The starting design is a nanobody against a Dabb family protein from Eubacteriales, with CDR2 lying on the target's helices and CDR3 running along a strand.

Target sequence: MMITHVVFFKMKSEALGKTGNENAQELAEKFQKISEKIPGVISTETGHNYNREERFYDMCLNQKFESKEALEKYLVHPLHLKVREFVFQVIDHRIVVDYEFH

Starting nanobody: EVQLVESGGGLVQAGESLRLSCAASGSGFKFDMEGWYRQPPGKQREGVAAIYRGDITLYAESVKGRFAISKANAKNTVYLQMNSLRPEDTAVYYCKVDTRNFFYWGQGTQVTVSS

Computed backbone of the complex, before any changes:
């Protein structure tokens, strides 16, 4: 059973001396880069919300994994943990949906 | 529903320590992330420390080496040990817990560090 991992991020308006939009772009790039290096990641798509009102979520991460075990290894992989340190500093909050597919 | 009760804030001198506690009431939730955020005067809320997926600790660069997050699972309580406090650590400190589908904030506890 493969896994789709979907995350919606609400960015802080400013963090680390950059705007929320700048940090969202950097975050998307970080996810794309680590996805190329971590085994078991099938695909990684990022998208920025073209509706830019304050109450809307700012970006989406959509990733596919070979299995639940692949997702779990990814979540604790050192490269992902480095991205999590950045996330912790630049986002307000996130929500996650994970689901199985064939 | 999860209720978060924060305690341990107060007024201290620079260089002193404080320990914040956040007790989660409500049953049976496994949290994906649980931790502490702070809002300095006139600034946006910022992440301080968190436990990710039960045992992985994350820290803001400004507090590494000075602050330590821990959890007492039997008490469903998250602690923030704050050592070597500085005036710039002055803020309202908020507990936050995050499950995969929702998140909750505490009410905040004031920490004031005088020079």
């Amino acid at each position: 059973m493969m896994i789709t991992h979907v995350v919606f991020f609400k960015m802080k308006s400013e963090a680390l001396g950059k705007t929320g939009n700048e940090n969202a772009q950097e975050l998307a790039e970080k996810f794309q880069k680590i996805s190329e290096k971590i085994p078991g990641v099938i695909s990684t798509e990022t998208g920025h919300n073209y509706n830019r009102e304050e109450r809307f979520y700012d970006m989406c991460l959509n990733q596919k994994f070979e299995s639940k075990e692949a997702l779990e290894k990814y979540l604790v992989h050192p490269l992902h943990l480095k991205v999590r340190e950045f996330v912790f500093q630049v986002i307000d909050h996130r929500i996650v949906v994970d689901y199985e597919f064939h | 529903e999860v209720q978060l009760v924060e305690s341990g804030g107060g007024l201290v001198q620079a260089g002193e320590s404080l320990r914040l506690s956040c007790a989660a009431s409500g049953s049976g939730f496994k949290f994906d992330m649980e931790g502490w955020y702070r809002q300095p005067p006139g600034k946006q809320r910022e992440g301080v420390a968190a436990i990710y997926r039960g045992d992985i600790t994350l820290y803001a660069e400004s507090v590494k080496g000075r602050f330590a997050i821990s959890k007492a699972n039997a008490k469903n309580t998250v602690y923030l040990q704050m050592n070597s406090l500085r005036p710039e650590d002055t803020a309202v400190y908020y507990c936050k817990v995050d499950t995969r589908n929702f998140f909750y904030w505490g009410q905040g506890t004031q920490v004031t560090v005088s020079s």

All structures and outcomes here come from computation rather than experiment. Numbering is sequential along each chain, not by an antibody scheme.

On the helices, binder Met33, Tyr37 and Ala50 gather around target Phe88, and binder Ile56 covers target Val76 and Leu81. At the strand, binder Asp32 pairs with target Arg94, while binder Arg100 makes a backbone hydrogen bond with target Val96 and a salt bridge with target Asp98.

## Trial 1: Y52L/R53E/D98M

For Y52L/R53E/D98M, predicted affinity improves. Leu52 keeps the tyrosine's packing on target Arg84 but not Leu81, and Glu53 gives up the arginine's contacts with target Glu72 and Leu75. Met98, like the aspartate, only grazes target Arg94. Binder Thr99 gains a backbone hydrogen bond to that arginine, while Met33 leaves target Phe88. No single replacement can take the credit, and all three carry forward.

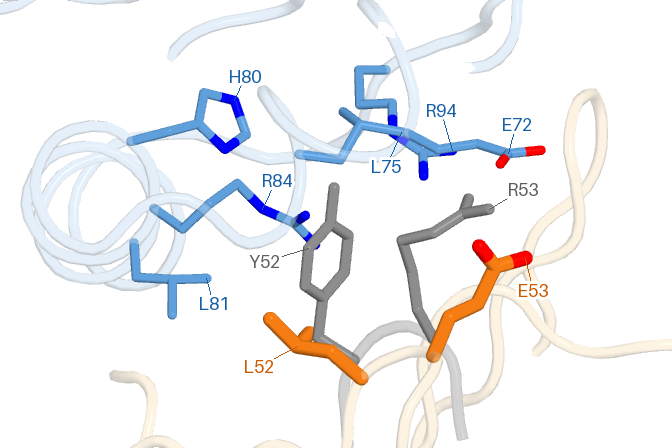
Y52L/R53E near target Glu72, Leu75, Leu81 and Arg84, with old side chains gray, new ones orange and target residues blue. Here and below, any dashes link polar atoms that lie close in one sampled model; the text goes by what most predictions agree on, which may be fewer bonds.

## Trial 2: N101Y

Modeling suggests that N101Y costs affinity. Asn101 only brushes target Ile95 and Val96, whereas tyrosine packs against Val96 and hydrogen-bonds to target Asp98. However, binder Thr99 and Arg100 lose their backbone bonds to the strand, which probably outweighs those gains.

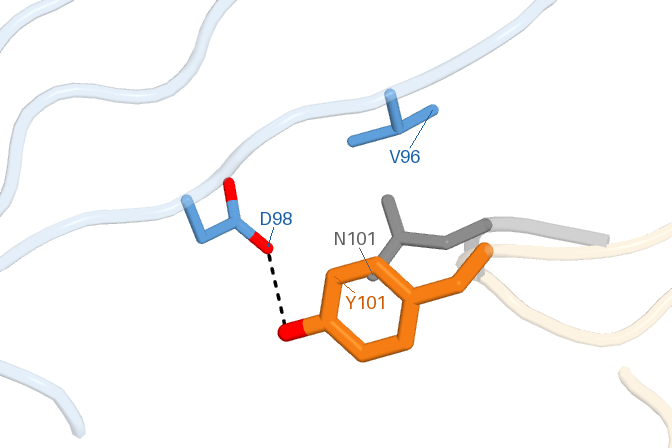
N101Y by target Val96 and Asp98, with the old binder laid onto the new pose.

## Trial 3: D32R/A50I/R100I

With D32R/A50I/R100I, binding is expected to weaken sharply, and no reliable pose emerges. The partners of target Arg94 and Asp98 both disappear, and isoleucine may crowd target Phe88 where alanine fits. Any of these could be responsible.

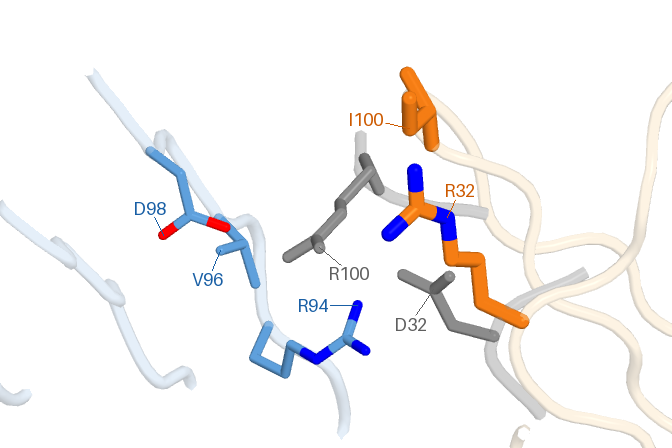
R100I/D32R laid onto the earlier pose, near target Arg94, Val96 and Asp98.

## Trial 4: L52F

Predicted affinity for L52F is severely compromised. Leucine rests against target Arg84, but the phenylalanine variant cannot be placed confidently. Size alone is an incomplete explanation, since the starting design accommodates tyrosine here.

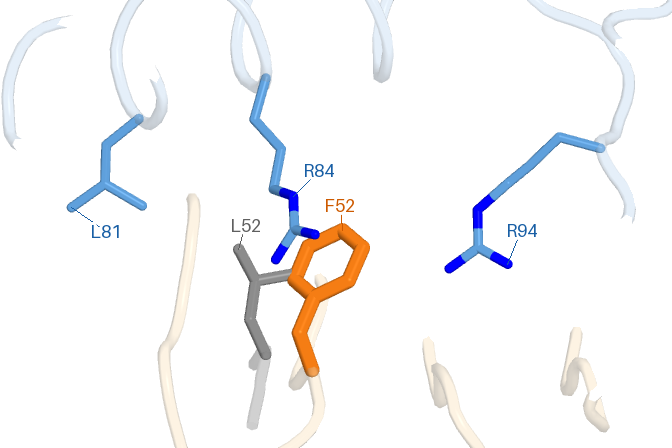
L52F with target Leu81, Arg84 and Arg94.

## Trial 5: L58I/F103Y

For L58I/F103Y, computed affinity rises. Binder residue 58 still lies against target Glu85 and Phe88, and residue 103 against target His93, while binder Gln44 loses a hydrogen bond to target Ser13. These contacts do not explain the gain. Both replacements join the best design so far.

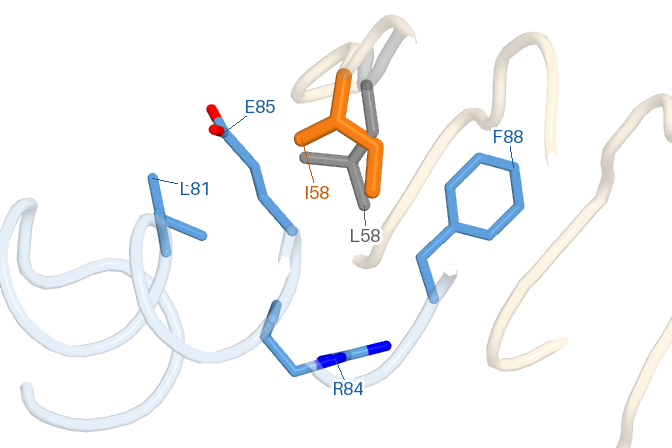
L58I beside target Glu85 and Phe88.

## Trial 6: L52D/E53R/M98E

Modeling suggests a large loss of affinity upon L52D/E53R/M98E, with no dependable pose. Acids near target Arg84 and Arg94 look attractive, but removing leucine's packing on Arg84 and stripping water from new charges may cost more than pairing returns.

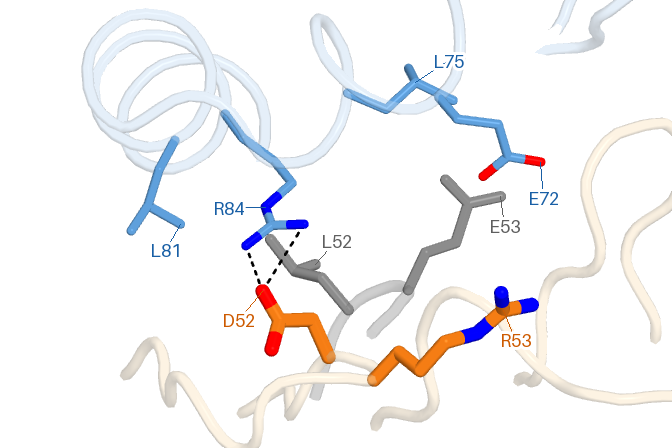
L52D/E53R near target Glu72, Leu75, Leu81 and Arg84.

## Trial 7: M98S/Y103H

When M98S/Y103H is applied, predicted binding weakens. Histidine still meets target His93, but serine loses methionine's light touch on target Arg94, and binder Thr99 loses its backbone bond there. A looser hold on the strand is a plausible cause.

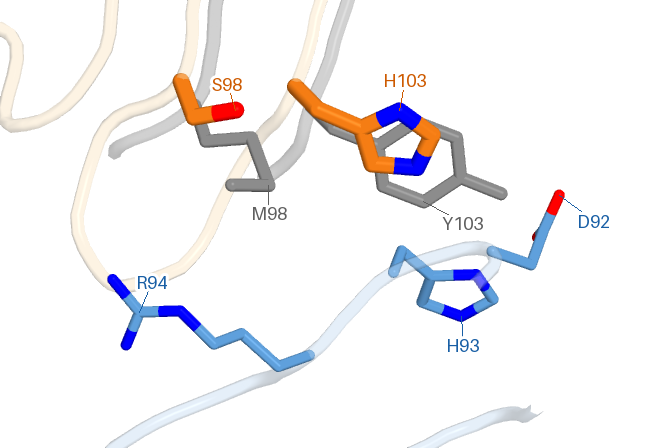
Y103H/M98S with target Asp92, His93 and Arg94.

## Trial 8: L52R/I56Y

Computed affinity for L52R/I56Y is much lower, and the pose is uncertain. Arg52 would put a positive charge beside target Arg84, and tyrosine may be too bulky for isoleucine's place on target Val76 and Leu81.

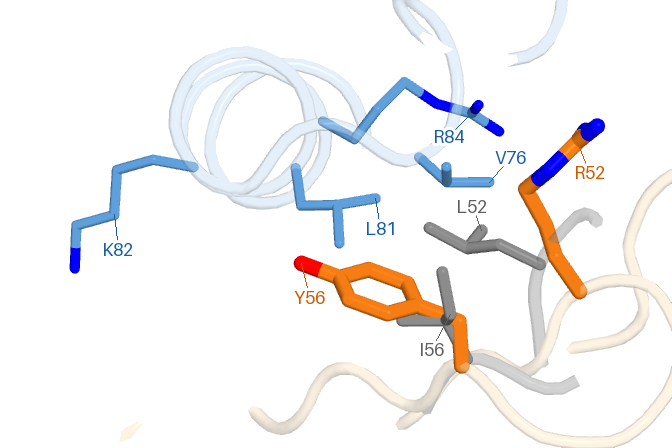
L52R/I56Y laid onto the earlier pose, near target Val76, Leu81 and Arg84.

## Trial 9: D32Y/R100M/Y103I

For D32Y/R100M/Y103I, predicted affinity falls steeply, leaving no trustworthy pose. As in trial 3, the charges facing target Arg94 and Asp98 are removed, this time along with the ring against target His93. Their effects cannot be separated.

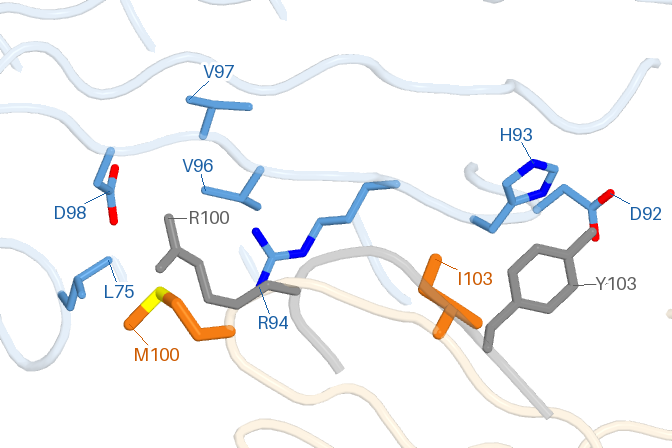
R100M/Y103I with target His93, Val96 and Asp98.

## Trial 10: D32W/I58N/T99E

Modeling suggests that D32W/I58N/T99E loses a great deal of affinity. Without a reliable pose, the reasons are tentative: tryptophan cannot form the salt bridge to target Arg94, and polar asparagine probably suits target Phe88 less well than isoleucine does.

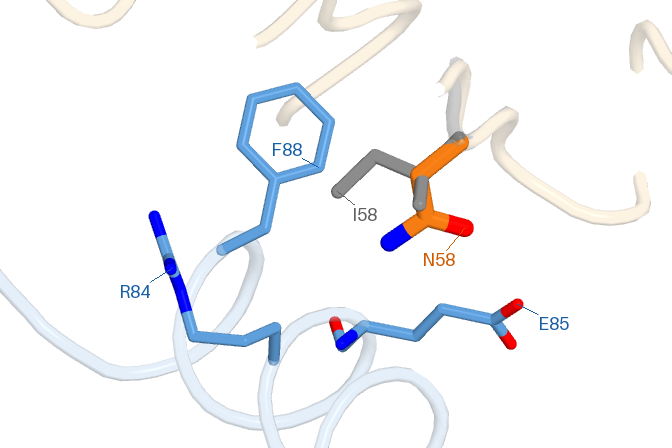
I58N laid onto the earlier pose, near target Arg84, Glu85 and Phe88.

## Trial 11: Y103H

With Y103H alone, binding is expected to weaken. Histidine keeps target His93 and adds packing and a hydrogen bond at target Arg94. Other new bonds form along CDR3, but binder Arg100 loses its backbone pairing with target Val96, and Ile56 leaves target Val76. The rearranged fit appears poorer despite the additions.

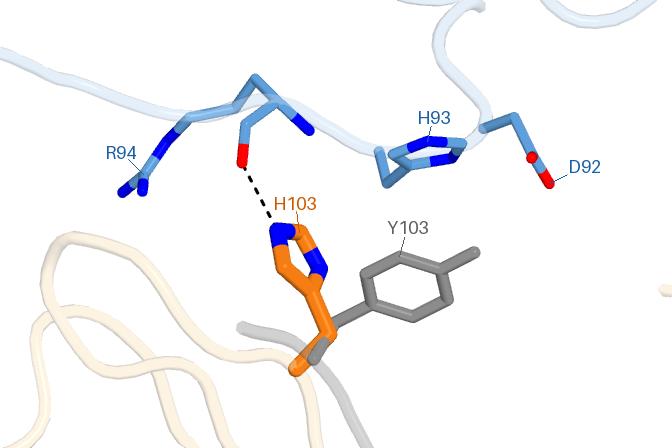
Y103H beside target Asp92, His93 and Arg94.

## Trial 12: L52D/E53R

Predicted affinity for L52D/E53R is badly compromised, with no settled pose. The loss in trial 6 therefore does not require M98E. Since the starting design tolerates Arg53, losing leucine against target Arg84 is the likelier cause, though it is not isolated.

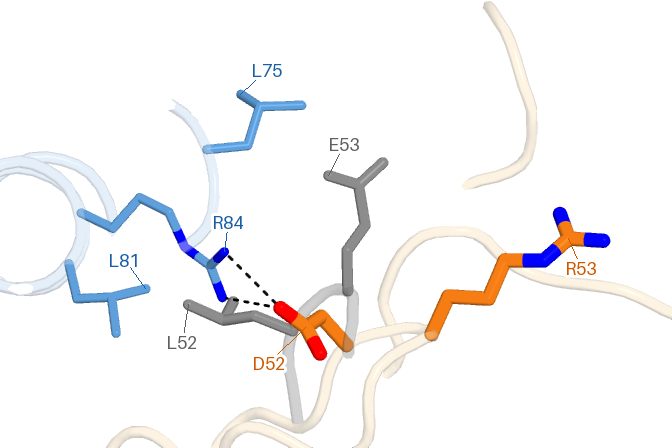
L52D/E53R with target Leu75, Leu81 and Arg84.

## Trial 13: E53I

For E53I, computed affinity declines sharply. Glu53 has no steady contact, whereas isoleucine reaches target Val76. Yet binder Arg100 again loses its backbone bond with target Val96. The new packing may shift the binder, or the acid may offer useful attraction to target Arg84.

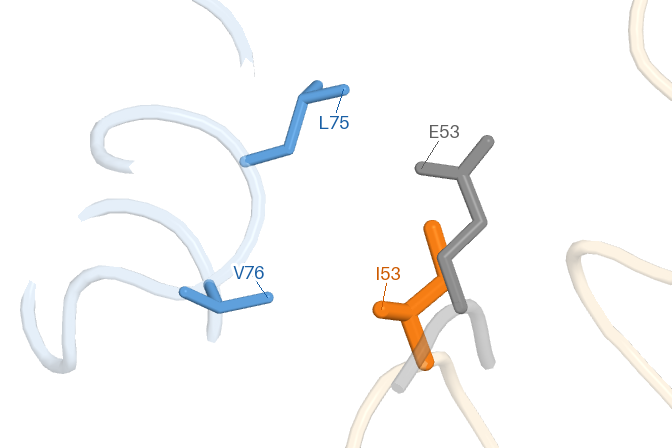
E53I near target Leu75 and Val76.

## Trial 14: N101I

Modeling suggests that the binder gains affinity upon N101I. Isoleucine turns asparagine's glancing contact into packing on target Ile95, and the backbone bonds lost with tyrosine survive. This hydrophobic match apparently outweighs losing the salt bridge between binder Arg100 and target Asp98. The replacement is kept.

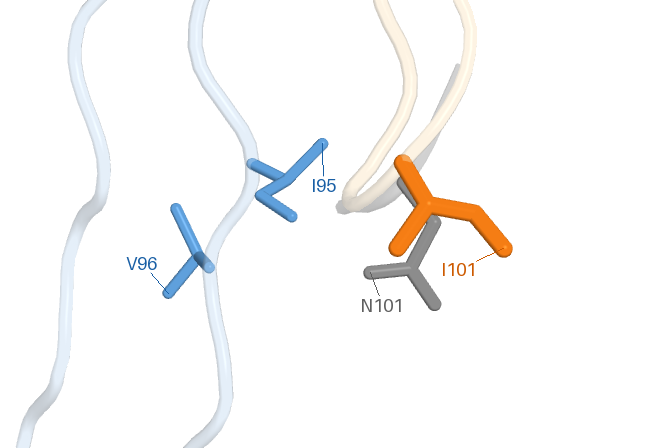
N101I beside target Ile95 and Val96.

## Trial 15: M33E/G54Y/F102D

When M33E/G54Y/F102D is applied, predicted binding strengthens. None of the old residues holds a steady contact. Now Glu33 pairs with target Arg84 and Tyr54 covers target Val76, both plausible contributors, while Asp102 stays unengaged. Binder Arg100 regains its salt bridge and Asp32 loses its own. All three replacements carry forward.

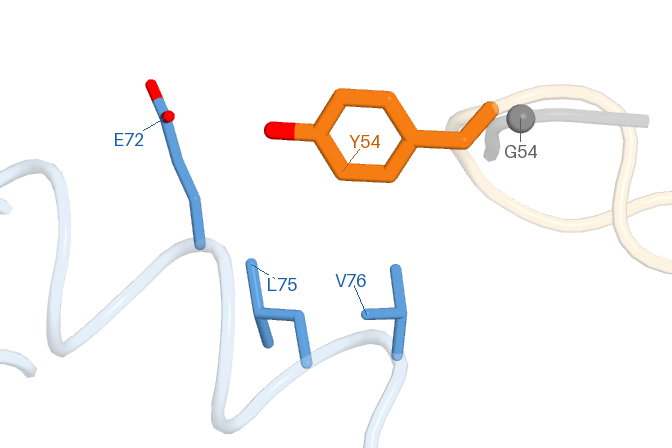
G54Y near target Glu72, Leu75 and Val76.

## Trial 16: T99G

Predicted affinity for T99G is essentially unaltered. Glycine keeps the bond to target Arg94, presumably because it comes from the binder's backbone and needs no side chain. Thr99 stays.

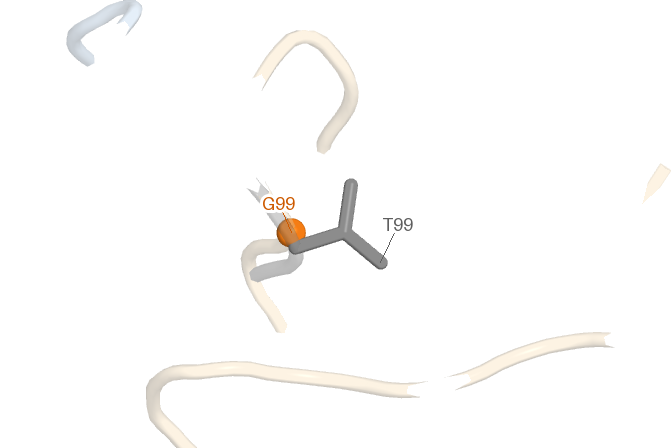
T99G, with no target residue close enough to be drawn.

## The final design

The overall best carries M33E/Y52L/R53E/G54Y/L58I/D98M/N101I/F102D/F103Y. Its interface is confidently modeled, and its predicted binding is far better than the start's.

Final sequence: EVQLVESGGGLVQAGESLRLSCAASGSGFKFDEEGWYRQPPGKQREGVAAILEYDITIYAESVKGRFAISKANAKNTVYLQMNSLRPEDTAVYYCKVMTRIDYYWGQGTQVTVSS

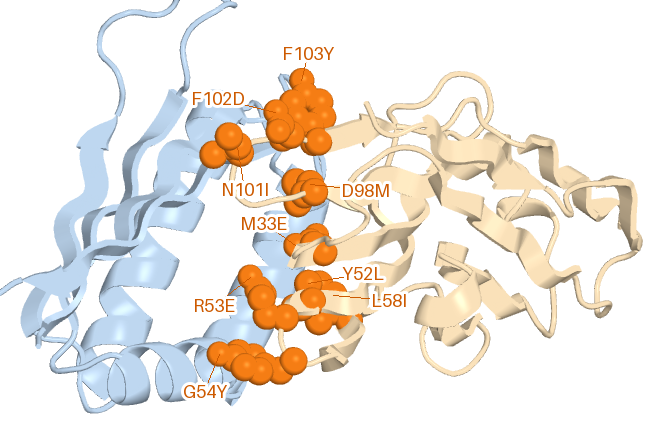
The final complex, with the target pale blue, the binder pale orange and side chains that differ from the start as orange spheres.

On the helices, the predictions favor acids at binder positions 33 and 53, both paired with target Arg84 in the final model, and leucine at 52 against that same arginine. Binder Tyr37, Ala50 and Ile58 supply nonpolar surface for target Phe88, as Tyr54 and Ile56 do for the target's Val76 and Leu81 patch.

Along the strand, they favor intact backbone bonds from binder positions 99 and 100, arginine at 100 facing target Asp98, methionine at 98 on target Arg94, isoleucine at 101 on target Ile95, and tyrosine at 103 on target His93.

They disfavor phenylalanine at binder position 52, isoleucine at 53, tyrosine at 101 and histidine at 103. Charges at 52 and replacements at 32 or 100 also fare badly, though these are only tested in combination. Above all, they argue against gaining side-chain contacts at the expense of backbone pairing with the target strand.